# Shaping a helical minibinder for a YwqI/YxiC family protein

The target is a YwqI/YxiC family protein from Oceanobacillus, or possibly one domain of it. Its binding site is a long, mostly helical surface of hydrophobic side chains interspersed with polar ones.

Target sequence: MSEIKVVQSAVEKALSELRASTTALETSFAKEIQGQNQLDMVDKLNEIRQNYETILATYQALLLQNIESTSKSVETLKQTDERITSSIRQLR

Starting binder, 93 residues: YDDIVDLIDALEDWREVLIYFQRIMKDFLKEIDSSEDDDELKREKLEFFKEELKPLKKEMSGRGGEGLGEEVEEILEEIDELKEEIEEKEEEE

Predicted starting complex, target first:
Amino acid sequence: MSEIKVVQSAVEKALSELRASTTALETSFAKEIQGQNQLDMVDKLNEIRQNYETILATYQALLLQNIESTSKSVETLKQTDERITSSIRQLR
Amino acid sequence: YDDIVDLIDALEDWREVLIYFQRIMKDFLKEIDSSEDDDELKREKLEFFKEELKPLKKEMSGRGGEGLGEEVEEILEEIDELKEEIEEKEEEE
Repeated sequence: MSEIKVVQSAVEKALSELRASTTALETSFAKEIQGQNQLDMVDKLNEIRQNYETILATYQALLLQNIESTSKSVETLKQTDERITSSIRQLR
Repeated sequence: YDDIVDLIDALEDWREVLIYFQRIMKDFLKEIDSSEDDDELKREKLEFFKEELKPLKKEMSGRGGEGLGEEVEEILEEIDELKEEIEEKEEEE
């Protein structure tokens, strides 16, 4: 197995694991705050929680978009390498 | 290929930031939802949460653009507002 194919396999595996683990991350928290805080404080804390959840979801989506862009770049390099290899063989 | 490996390393760092960001909120929710805290301890927990978020503001601005950094800053301001509300109620007692 060539070094190029070994590197490509490791890269594809790493990207697959990144996508899977990123998708599995929870961006919402299970419970509203319900302690013995005063009512106004509970409402404000829950508002902070909700805003935080929105930020996490946006950040996760951006990471997934970047993972996808990287995957496309890897595919393009893979196709280019295959064309170069075929051309070299024909020139023999 | 070195460029692709570097990109993957950056994406893994990005995922670590996301995990850390998620954990900060989980820990905060456990700490702040305690029935035994007095107002001073609640303010200290809010300050700790705020201090943990400051490095994440930098990370969000770098990777998520200015929009996410501004949203983190808004959370920091909401934390400060809540600390002031707690202080005002403590003075009334």

Binder helix 1 runs along target residues including V11, L18, L25, F29 and L63. Helices 2 and 3 join it around the target's Y52 and Y59, and helix 3 extends past target E47 and K44.

Nothing here is measured in a lab: structures and outcomes alike are computed. Each variant is built on and compared with the template, the best design so far.

## 1. E51A

E51A leaves predicted binding about the same. Neither glutamate nor alanine at this helix 2 position keeps contact with the target, which probably makes the charge dispensable.

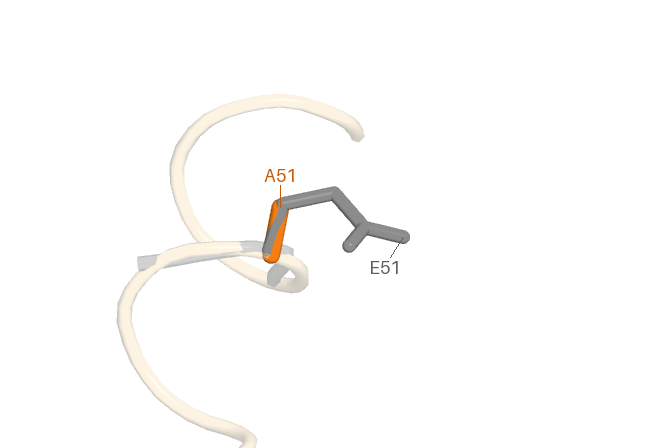
E51A, with the old side chain gray and the new one orange; target residues, blue in the close-ups, are too distant to appear here. These views use one predicted model apiece and draw its polar contacts as dashes; the discussion ignores those that don't recur across predictions.

## 2. I24T

I24T comes out level in the prediction. Both isoleucine and the smaller, more polar threonine only graze target Y52 from helix 1. Binder S35 loses contact with target Q36 at no evident cost.

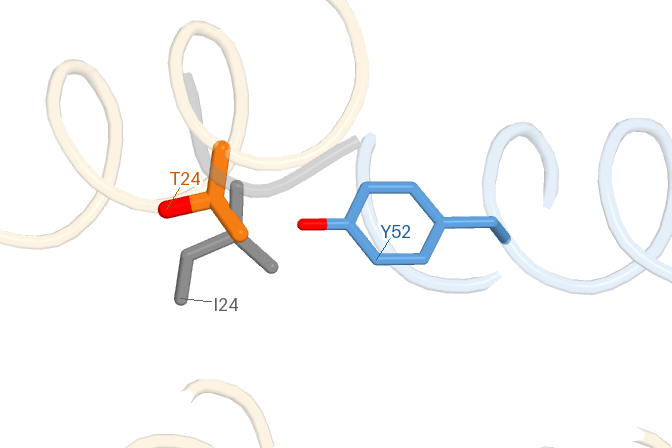
I24T beside target Y52.

## 3. R15Y/L18D/Q22H/F49W

R15Y/L18D/Q22H/F49W is predicted to bind far worse. The variant cannot be placed reliably, so only the old contacts offer clues. In the template, R15 meets target L18 and L63, Q22 meets target L25, E26 and F29, and F49 meets target Y52.

Binder L18 lies against target L25, Y59 and Q60, where aspartate would bury a charge in largely nonpolar surroundings. That makes L18D a likely cause, though it is not isolated.

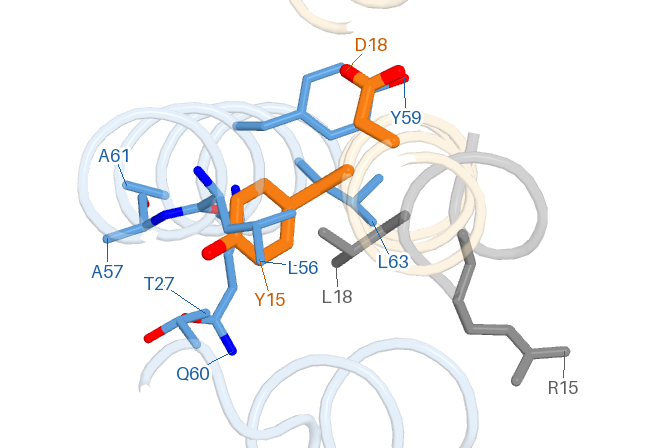
L18D and R15Y laid onto the template's pose, near target residues including L56, Y59, Q60 and L63.

## 4. E81Q/E85W

With E81Q/E85W, predicted binding hardly moves. In helix 3, Q81 gives up a salt bridge to target K44, while W85 spreads over target D40, M41 and K44. Binder L82 also leaves target M41, and K89 leaves target Q38, so gains and losses may cancel.

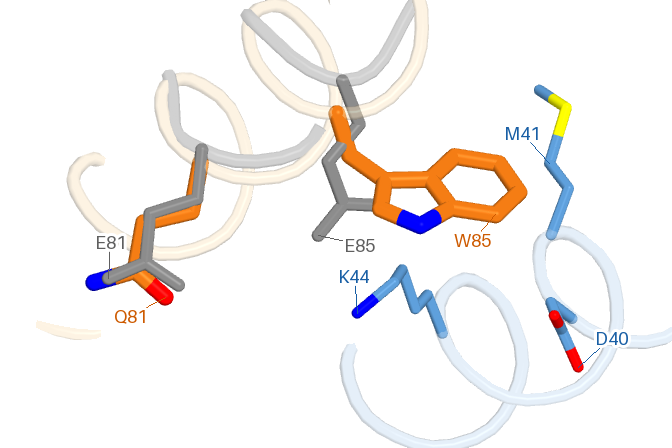
E85W and E81Q with target D40, M41 and K44.

## 5. M25V/S35A/R63Q/E85Q

M25V/S35A/R63Q/E85Q is a poorer predicted binder, with an uncertain placement. The template's M25 reaches from helix 1 to target F29, R49 and Y52. Valine is shorter and less suited to helices, so it may leave a gap. The other substitutions could contribute, since they alter side chains beside target Q36, Y59 and K44.

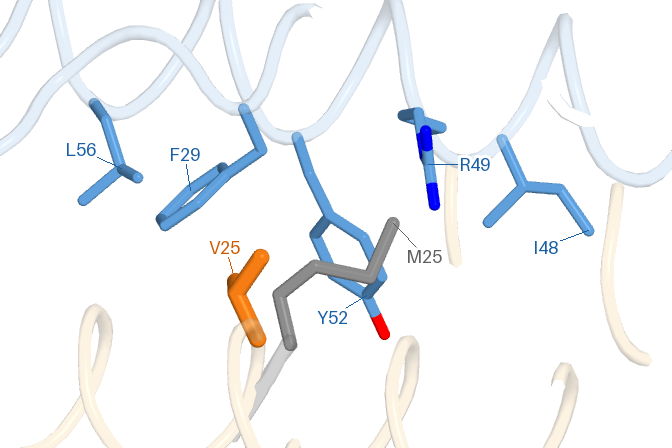
M25V among target F29, I48, R49, Y52 and L56.

## 6. I8L/M60L

I8L/M60L is predicted to bind about as well as the template. L8 keeps isoleucine's contacts with target V11, A14 and L15, suggesting that this patch accepts either hydrophobic shape. In helix 2, L60 retains target Y59 but lets go of I55.

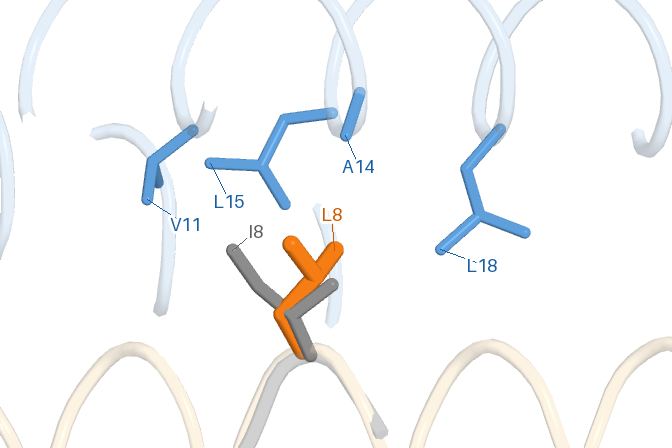
I8L with target V11, A14, L15 and L18.

## 7. R63N/E81N

The prediction for R63N/E81N is essentially unchanged. Loop residue 63 trades packing against target Y59 for a hydrogen bond to it. N81 loses the salt bridge to target K44, again suggesting that this pair adds little, as is common for charges exposed to water.

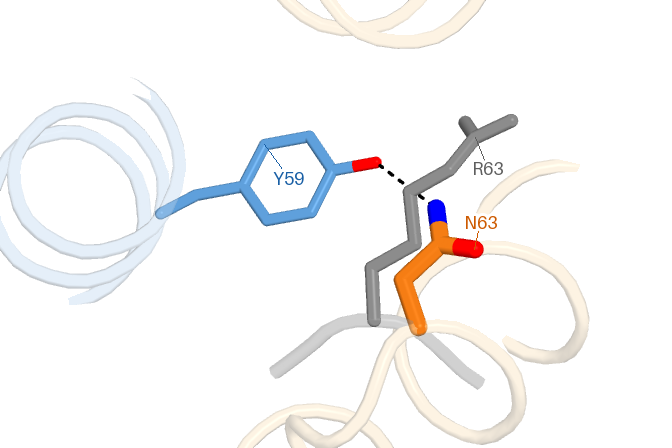
R63N beside target Y59.

## 8. I4L/M60F

I4L/M60F ties with the template in the prediction. Near the start of helix 1, L4 keeps target V74 and L77 but loses V11. F60 covers target I55 and Y59 as methionine does, so the ring seems to offer no advantage.

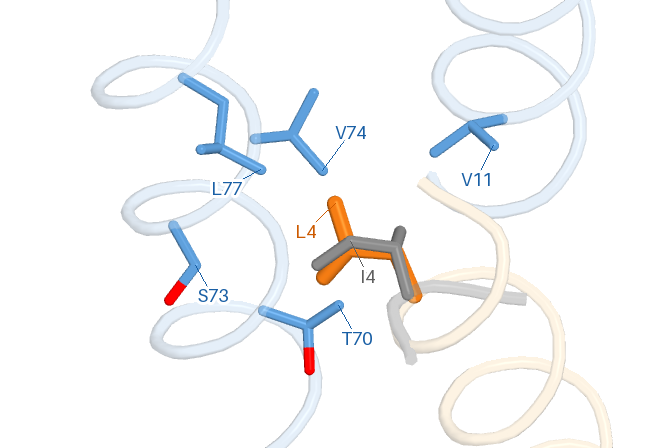
I4L with target V11, T70, S73, V74 and L77.

## 9. E12A/F21K

E12A/F21K is predicted to bind more weakly, and its position on the target is unclear. The template's F21 rests against target Y52 and L56, a hydrophobic setting likely to disfavor a charged lysine. Shortening E12, which lies against target L18, may also matter.

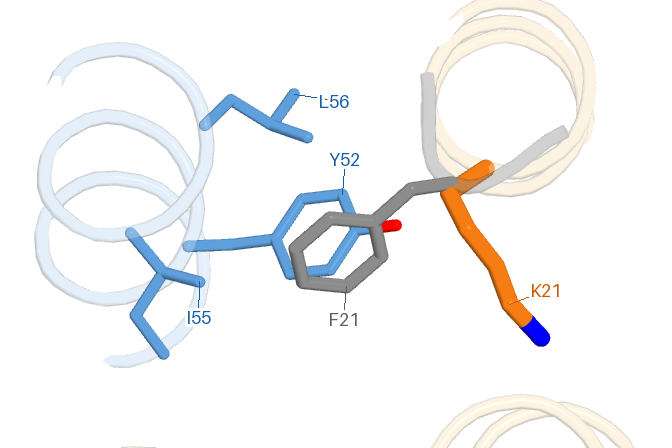
F21K with target Y52, I55 and L56.

## 10. I4P/E78Q

I4P/E78Q comes out ahead in the prediction and replaces the starting design as the template. E78 in helix 3 sits near the similarly negative target E47. Glutamine removes that charge while preserving contact with target I48 and a hydrogen bond to N51, so reduced repulsion is a plausible explanation.

P4 keeps target V74 and L77, and proline is often tolerated in a helix's first turn. Elsewhere, binder E59 gains a hydrogen bond to target Y59, and E85 settles against target K44. Neither substitution can be credited alone.

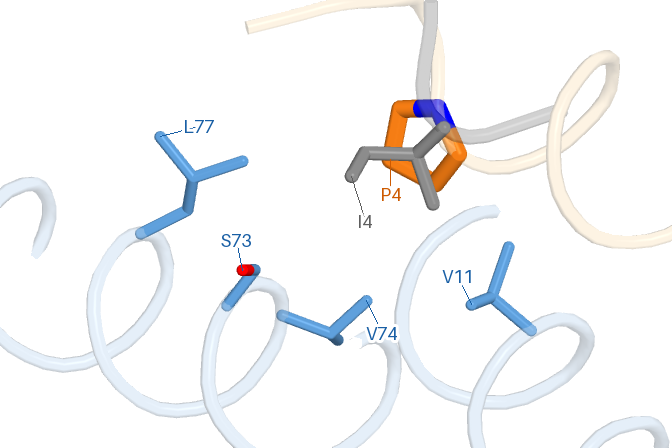
I4P with target V11, S73, V74 and L77.

## 11. Q22R/L82V

Q22R/L82V makes little difference to predicted binding. R22 keeps the hydrogen bond to the target's E26 backbone and lays its long chain against E26, F29 and L56. V82 retains target M41, K44 and L45. Binder F28 and I32 lose target L45, however, perhaps offsetting any gain.

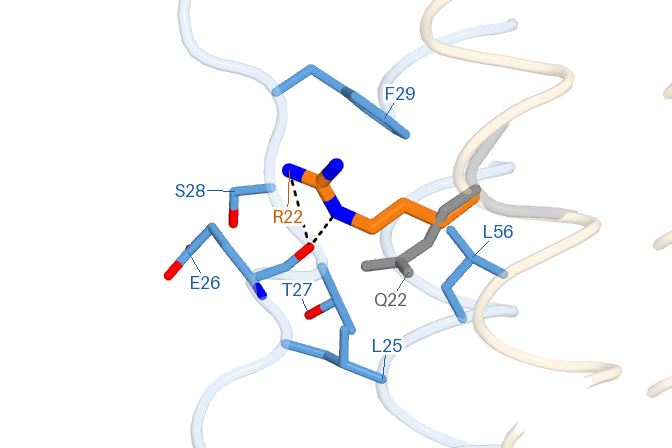
Q22R near target residues including L25, E26, F29 and L56.

## 12. R15Y/Q22R/I79A/E81D

R15Y/Q22R/I79A/E81D is predicted to bind more tightly and becomes the template. R15 had touched target L18, S21 and L25, with a hydrogen bond to S21. Y15 instead covers L18, S21, T22 and L63, a partly hydrophobic surface that may suit a ring. R22 adds packing against target L25, F29 and L56.

In helix 3, position 79 still only brushes target I48, and 81 still has no lasting partner. The contacts therefore point to helix 1 without isolating a cause. Y15 also appears in variant 3, so a poor combination need not rule out its members.

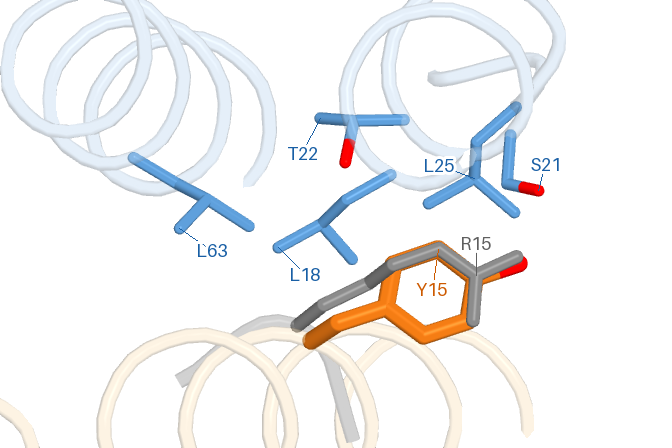
R15Y with target L18, S21, T22, L25 and L63.

## 13. M60V

Predicted binding holds steady with M60V. Valine touches target Y59 just as methionine does. Together with the leucine and phenylalanine variants, this suggests that hydrophobic side chains of several sizes fit here.

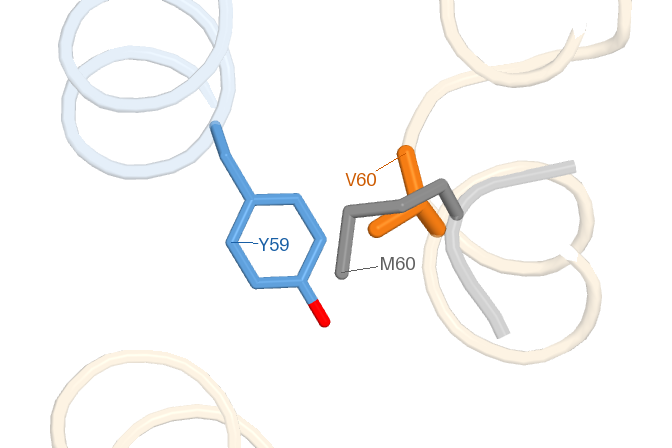
M60V beside target Y59.

## 14. W14Q

W14Q is a better predicted binder and is carried forward. Tryptophan in helix 1 spans target Y59, L62, L63 and N66, whereas glutamine keeps L63 and hydrogen bonds to N66. Binder R63 also gains a backbone hydrogen bond to N66.

The gain belongs to this substitution alone, and comes despite lost packing elsewhere against target I55 and L56. Satisfying the N66 amide may be worth more than covering it with a large ring.

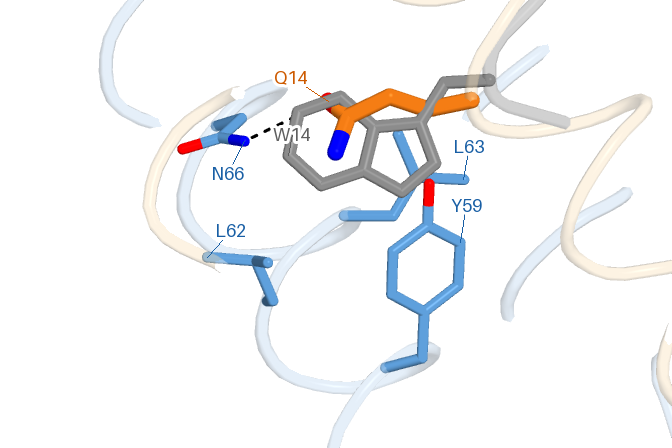
W14Q with target Y59, L62, L63 and N66.

## 15. I86V

I86V is predicted to bind neither better nor worse. Late in helix 3, valine still reaches target M41, so isoleucine's extra carbon appears unnecessary.

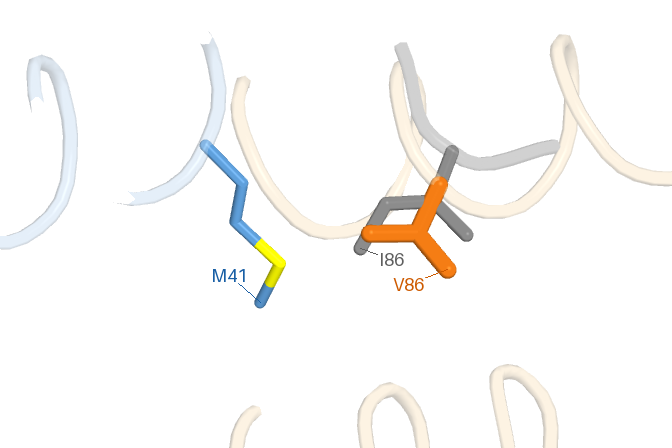
I86V beside target M41.

## 16. E51A/E71M

E51A/E71M brings no clear predicted change. A51 remains out of contact, and M71 lies against target I55 as glutamate does. Binder R22 gains a salt bridge to target E32, while K26, L29 and I32 lose some packing. The substitutions' own contacts do not explain these distant shifts.

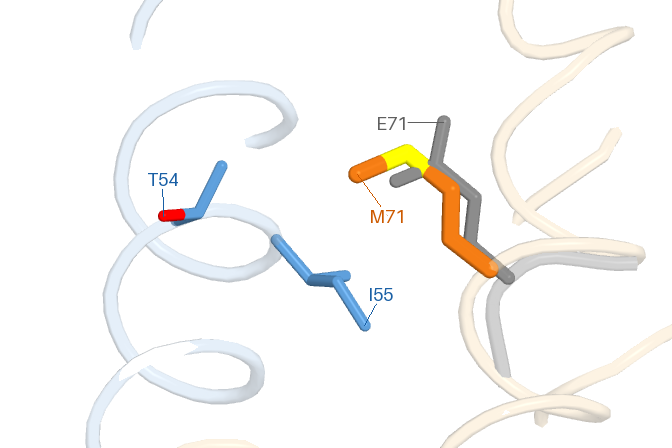
E71M with target T54 and I55.

## 17. I24V

I24V is an equally good predicted binder, or nearly so. Like isoleucine and threonine, valine only skims target Y52, consistent with a peripheral position. The template stays.

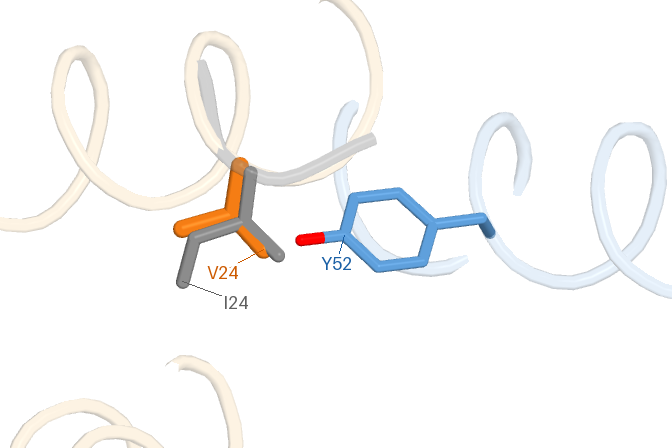
I24V beside target Y52.

## What this target wants from a binder

The best design is variant 14, which carries I4P/W14Q/R15Y/Q22R/E78Q/I79A/E81D and is predicted to bind far better than the start, with a confidently modelled interface.

Final sequence: YDDPVDLIDALEDQYEVLIYFRRIMKDFLKEIDSSEDDDELKREKLEFFKEELKPLKKEMSGRGGEGLGEEVEEILEQADDLKEEIEEKEEEE

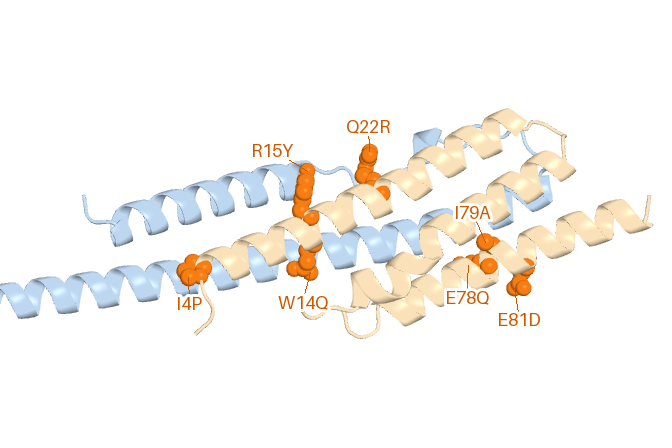
The final complex, with the target pale blue, the binder pale orange and side chains that differ from the start as orange spheres.

The predictions favor a continuous hydrophobic face on binder helix 1. I8 and L11 anchor one end, while L18, F21 and M25 cover target L25, F29, Y52, L56 and Y59. Binder F49, L53 and I75 close around target Y52, and L82 meets target M41 and L45.

Around that face, they favor neutral amides opposite the target's asparagines: Q14 at N66, the best isolated gain, and Q78 at N51, beside the acidic E47. An aromatic Y15, a long R22 and P4 are favored as parts of combinations. Binder positions 24, 51, 60, 81 and 86 tolerate the replacements tried.

The combined variants suggest avoiding charges at binder positions 18 and 21, a short branched side chain at 25, and a negative charge at 78. Extra bulk at 60 or 85 brings no evident predicted benefit.